Client: The target is a VapC family toxin of a type II toxin-antitoxin system, from a Candidatus Woesearchaeota archaeon.

Target sequence: MNEYFFDTFALVEINRGNPSYLKYKTSKFVTTLLNLMEFYNVLLREFDLVRSSSEFDFYLGGCVEITPEVIKEAVEFRIRINRNSKFRISYVDAIGYVISQALGIKFLTGDEAFRNIENVEFVK

Starting antibody Fv, numbered sequentially along each chain: VH: EVQLVQSGAEVKKPGASVKVSCEASGYSLSLYSINWVRQATGQGPEWMGWMVLGLRMTGYAQKFQGRVTLTGDTSISTAYMELSSLRSEDTAVYYCARVNNYDEESPINQMDLWGRGTLVTVSS VL: DIVMTQSPSILSASVGDRVTITCRASQTTSDDLAWYQQKPAEAPKLLIYKVSNLLSGVPSRFSGSGSGTEFTLTISSLQPDDFGIYYCQQRDGFTFNFGQGTKVEIK

Consultant: Every structure and outcome here is a computational prediction, not a laboratory measurement.

Client: What does heavy S106D do to the starting design?

Consultant: It is expected to hurt badly. Heavy S106, in CDR-H3, only grazes target E118, and with aspartate the antibody has no reliable predicted placement. Repulsion between the neighbouring acids is a plausible cause. The starting design remains our reference, the best so far.

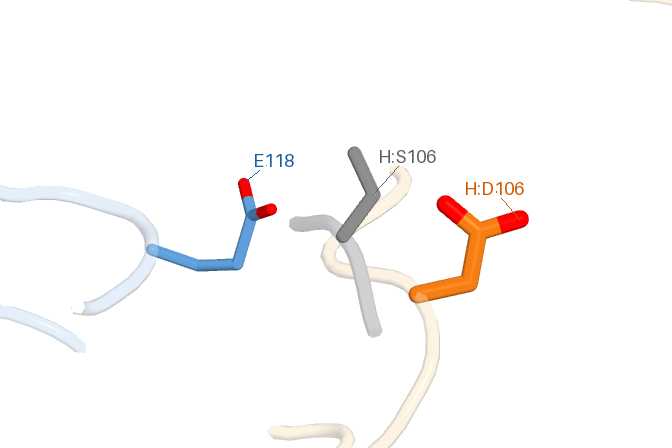
Heavy S106D beside target E118, with the old side chain gray, the new one orange and target residues blue. Only one of the repeated predictions is pictured each time, with dashes for its possible hydrogen bonds; a bond that most other predictions lack is treated as absent in the text.

Client: What about light F94L?

Consultant: This is expected to help, and it becomes the reference. In CDR-L3, the phenylalanine rests against target E3, L103 and I105, while leucine keeps just the hydrophobic pair. Light R91 gains packing and a hydrogen bond to the backbone at target G104, which heavy N101 stops touching. The smaller side chain may let the loop settle closer.

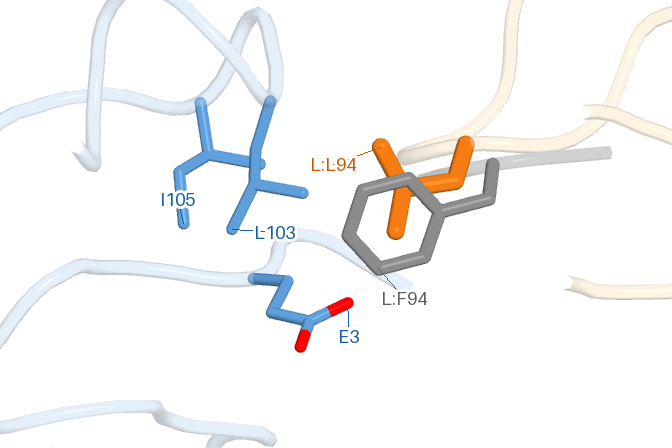
Light F94L with target E3, L103 and I105.

Client: And heavy N101T and E104N with light T29I?

Consultant: Together they are expected to hurt. Heavy E104 gives up a salt bridge to target R80 that neutral asparagine cannot replace. Heavy T101 hydrogen-bonds to target Q101 but loses the asparagine's hold on target A102, and light R91 loses its bond to the target L103 backbone. Light position 29 stays clear of the target. The lost charge pair is a suspect, though nothing isolates it.

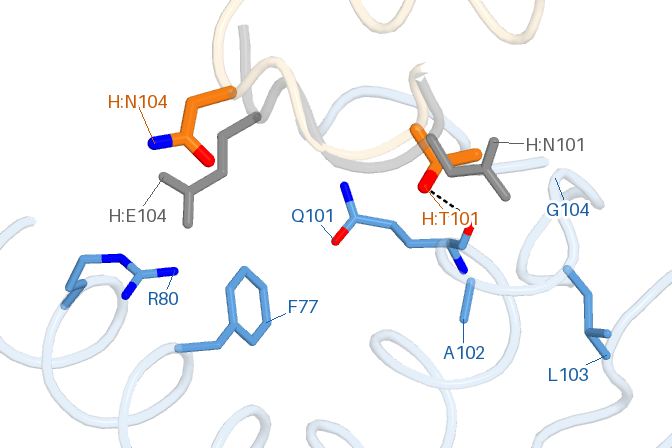
Heavy N101T and E104N near target R80, Q101 and A102.

Client: How does heavy L31Y fare?

Consultant: I expect it to hurt. This CDR-H1 leucine lies against target E69, E73 and A102. Tyrosine trades that packing for a hydrogen bond to target E73, and the antibody shifts, taking heavy L55 off target A102 and L103. The new bond apparently does not repay the disruption.

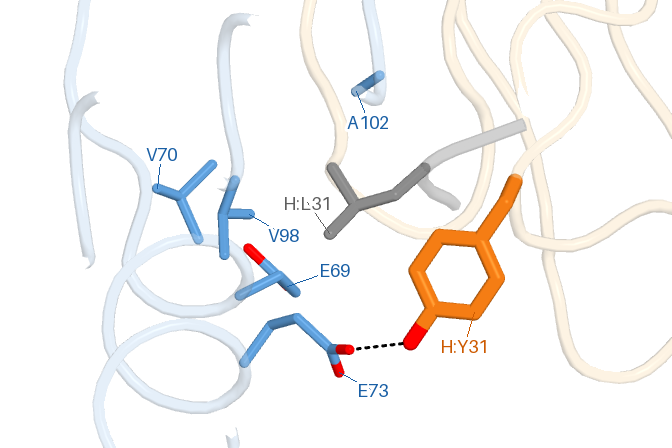
Heavy L31Y with target E69, E73 and A102.

Client: And heavy L31F?

Consultant: Little change is expected, so leucine stays. Phenylalanine preserves the leucine's contacts and adds target V70. A ring evidently fits, which suggests that tyrosine's trouble comes from its hydroxyl.

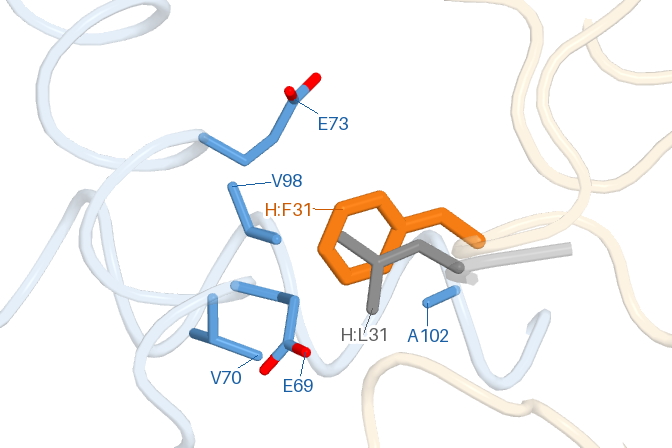
Heavy L31F with target E69, V70, E73 and A102.

Client: Suppose we combine heavy Y102G and E104T with light L94Y.

Consultant: The expected effect is neutral, and the reference stands. Heavy position 102 swaps ring packing on target E73 and Q101 for a backbone hydrogen bond to the latter. The salt bridge to target R80 goes, as does light R91's hold on target G104. Light Y94 keeps the hydrophobic contacts and hydrogen-bonds to target E3, so gains may cancel losses.

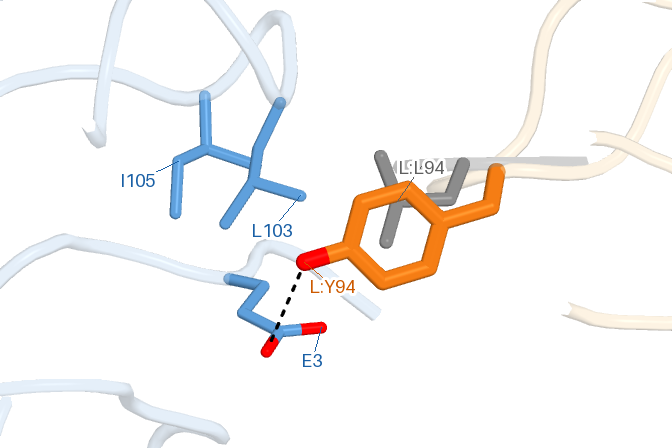
Light L94Y with target E3, L103 and I105.

Client: What of heavy S30P and R56W with light D92P?

Consultant: They are expected to hurt severely, leaving no dependable model of the complex. In the reference, heavy R56 forms a salt bridge with target E65, light D92 hydrogen-bonds to the target M1 backbone, and heavy S30 skims target E69. Tryptophan removes the charge and prolines may distort the loops, but I cannot apportion the blame.

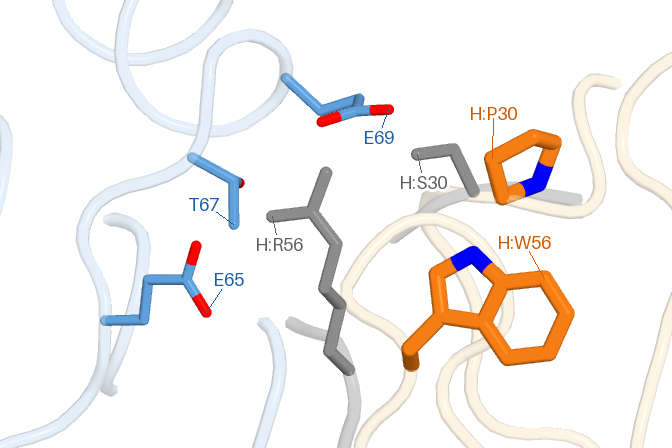
Heavy R56W and S30P, laid onto the reference pose, near target E65, T67 and E69.

Client: Does light L94Q alone matter?

Consultant: It should neither help nor hurt, so we keep leucine. Glutamine still lies against target L103 and adds a hydrogen bond to its backbone. That may make up for losing target I105 and light R91's contacts with target G104.

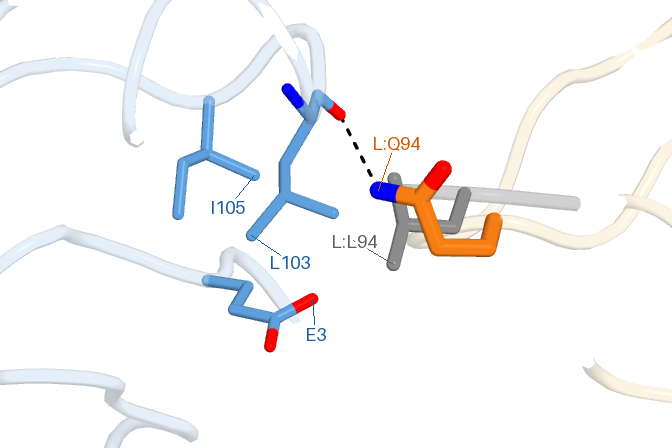
Light L94Q with target E3, L103 and I105.

Client: How about heavy N101T, D103L and N109Y?

Consultant: This set is expected to help, and it is the new reference. Heavy Y109 sits against target G104, which the asparagine hardly reached. Heavy T101 keeps contact with target A102 but drops the backbone hydrogen bonds, and light R91 loses its bond to target L103. Heavy position 103 only brushes target Q101 before and after. A ring covering glycine and the removal of an acid near an acidic surface could both contribute, but neither is tested alone.

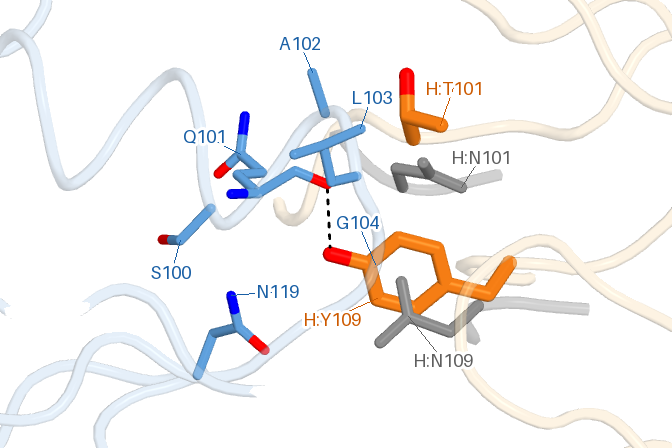
Heavy N101T and N109Y near target Q101, A102, G104 and N119.

Client: From there, what about heavy S30R, R56H and Y109N?

Consultant: The combination is expected to hurt. Heavy R30 leaves target E69 to form salt bridges with target E73 and E76. However, heavy H56 offers target E65 a hydrogen bond in place of a salt bridge, and heavy N109 lets go of target G104. The new charge pairs seem not to cover those losses.

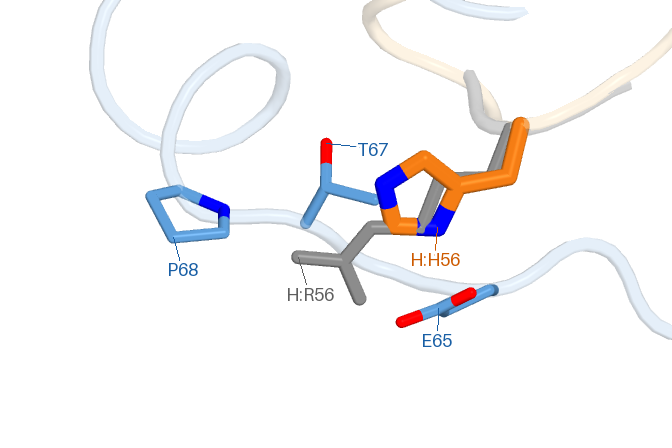
Heavy R56H with target E65, T67 and P68.

Client: And heavy L103S with light D92S and L94W?

Consultant: Expect these to hurt a great deal. The serines lose faint contacts, heavy position 103 with target Q101 and light position 92 with target M1. Light W94 extends from target L103 to E3 and I105 and bonds to the target L103 backbone, while heavy R56 leaves target T67. These contacts do not explain so large a drop.

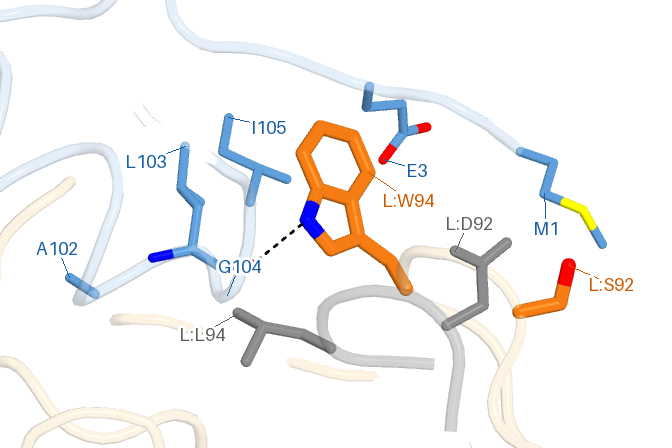
Light L94W and D92S near target M1, E3, L103 and I105.

Client: What does heavy E104H do by itself?

Consultant: It is expected to hurt. Histidine hydrogen-bonds to target E73 instead of pairing with target R80, and heavy R56 slips off target T67. As a single mutation, it is the clearest hint that an acid facing target R80 is useful.

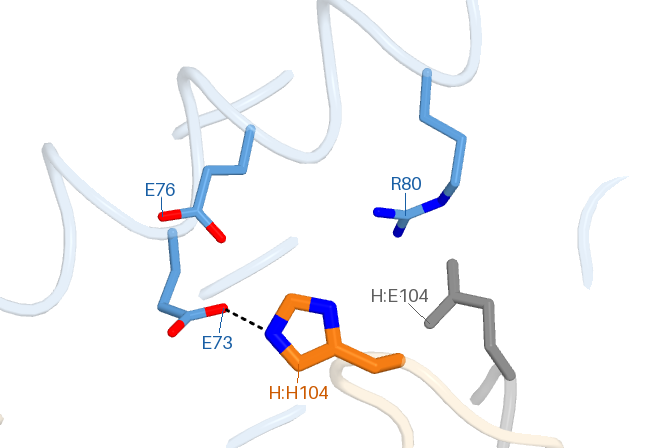
Heavy E104H near target E73, E76 and R80, with the old binder laid onto the new pose.

Client: Now take heavy R56L and Y102N with light G93S.

Consultant: That design is expected to hurt predicted binding. Heavy L56 retains target T67 but cannot pair with target E65, and heavy position 102 loses its slight touch on target E73. Light S93 gains a hydrogen bond to the target L103 backbone. The missing salt bridge is again a likely, unproven cause.

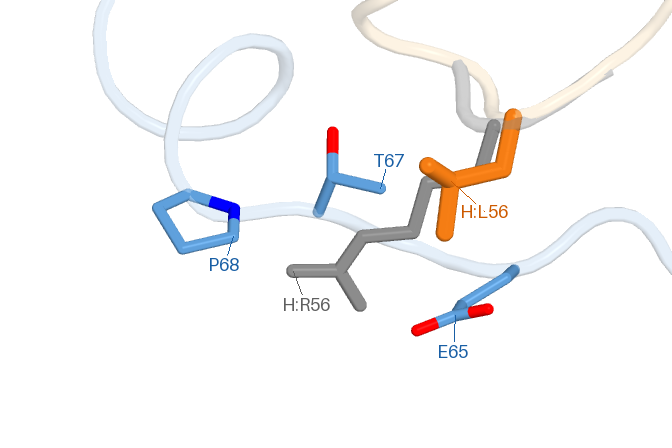
Heavy R56L with target E65, T67 and P68.

Client: What happens with heavy Y102L and L103P plus light L94A?

Consultant: They are expected to hurt substantially. Heavy P103 gains packing on target E73 and Q101, while heavy L102 merely skims target Q101. Light A94 scarcely reaches target L103, heavy L55 leaves target A102, and heavy R56 loses its packing on target E65 and T67. Alanine may be too short, or proline may reshape CDR-H3.

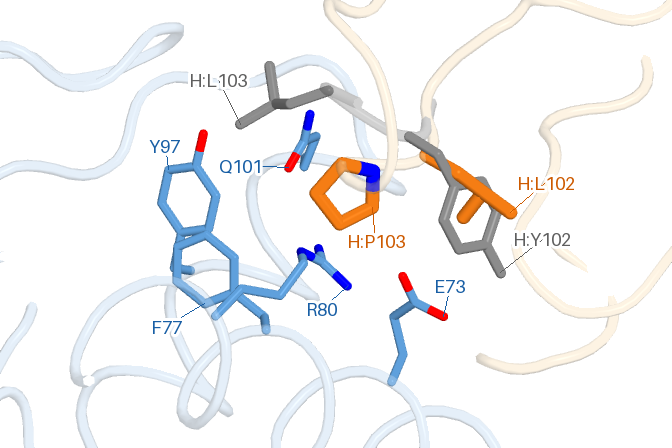
Heavy L103P and Y102L near target E73 and Q101, with the old binder laid onto the new pose.

Client: And heavy W50Y, L55H and T101F?

Consultant: These are expected to hurt sharply, and no convincing binding mode emerges. In the reference, heavy W50 meets target L103, heavy T101 meets target A102, and heavy L55 meets both. Changing shape and polarity together around this hydrophobic patch probably spoils the fit.

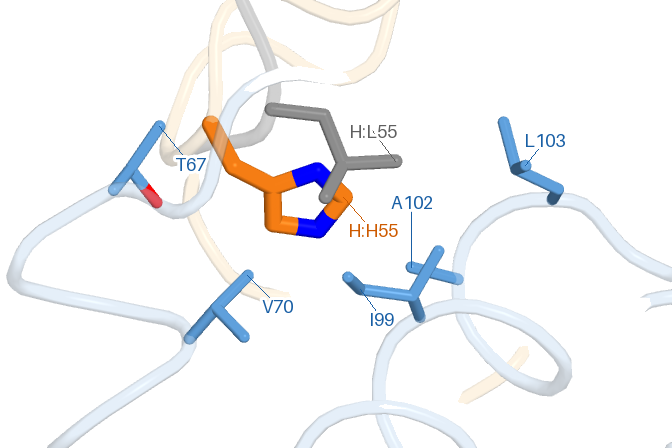
Heavy L55H with target I99, A102 and L103.

Client: What about heavy S30A, Y102G and L103F?

Consultant: No real difference is expected, and the reference is unchanged. Heavy A30 touches target E69 as serine does, and heavy G102 gives up a marginal contact with target E73. Heavy F103 spreads across target E73, V98, Q101 and A102, far beyond the leucine's reach, perhaps filling space the tyrosine vacates.

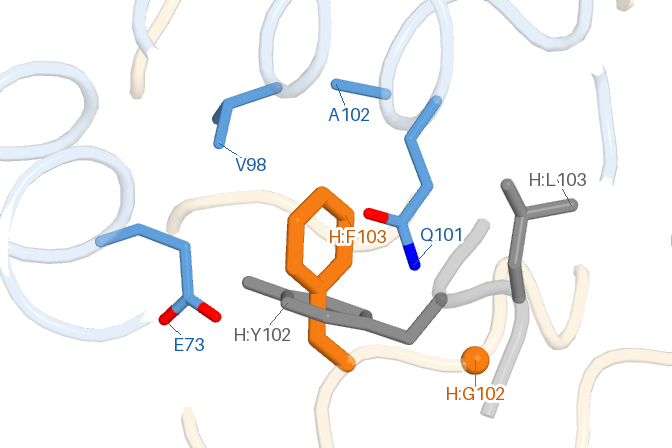
Heavy L103F and Y102G near target E73, V98, Q101 and A102, with the old binder laid onto the new pose.

Client: And heavy Y102G alone?

Consultant: Alone, it is expected to hurt. Glycine makes a backbone hydrogen bond to target Q101, but the ring's slight contact with target E73 goes and heavy R56 leaves target T67. Glycine may loosen the loop, with the accompanying mutations compensating in the neutral combinations.

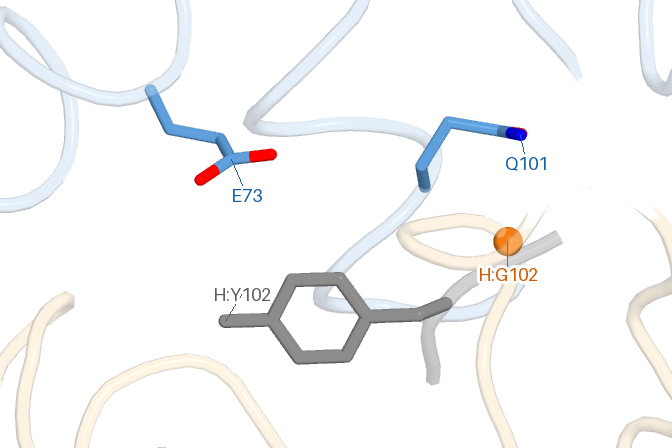
Heavy Y102G with target E73 and Q101.

Client: Which design is best overall?

Consultant: The one carrying light F94L and heavy N101T, D103L and N109Y. It is predicted to be far better than the start, with moderate confidence in its interface.

Final sequence: VH: EVQLVQSGAEVKKPGASVKVSCEASGYSLSLYSINWVRQATGQGPEWMGWMVLGLRMTGYAQKFQGRVTLTGDTSISTAYMELSSLRSEDTAVYYCARVNTYLEESPIYQMDLWGRGTLVTVSS VL: DIVMTQSPSILSASVGDRVTITCRASQTTSDDLAWYQQKPAEAPKLLIYKVSNLLSGVPSRFSGSGSGTEFTLTISSLQPDDFGIYYCQQRDGLTFNFGQGTKVEIK

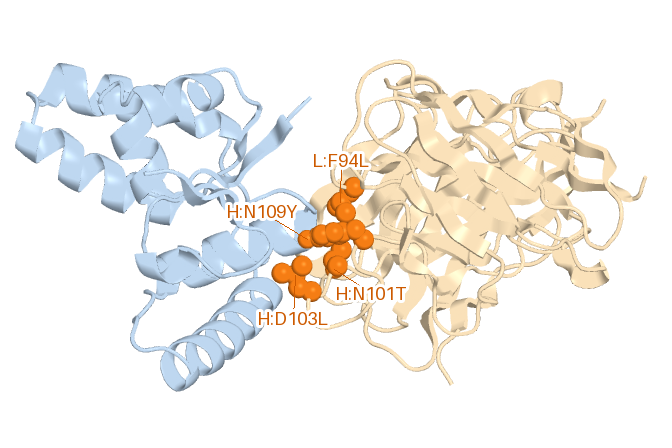
The final complex, with the target pale blue, the binder pale orange and side chains that differ from the start as orange spheres.

Client: So what does this target want from a binder?

Consultant: The predictions favor mostly hydrophobic cover for target A102, L103 and G104, supplied by heavy W50, L55, M57, T101 and Y109 and light L94. At light position 94, leucine beats phenylalanine and glutamine does about as well as leucine. Heavy position 31 suits leucine or phenylalanine against target E69, V70 and E73.

Around that patch, they favor heavy R56 opposite target E65 and heavy E104 opposite target R80, although the arginine is never changed alone and one combination tolerates losing the glutamate. Heavy G54 hydrogen-bonds to target T67, and light R91 to the target G104 backbone.

They disfavor aspartate at heavy position 106, tyrosine at heavy position 31, histidine at heavy position 104 and an uncompensated glycine at heavy position 102. Loop prolines appear only in combinations that fare badly, and an extra hydrogen bond is no guarantee of better predicted binding.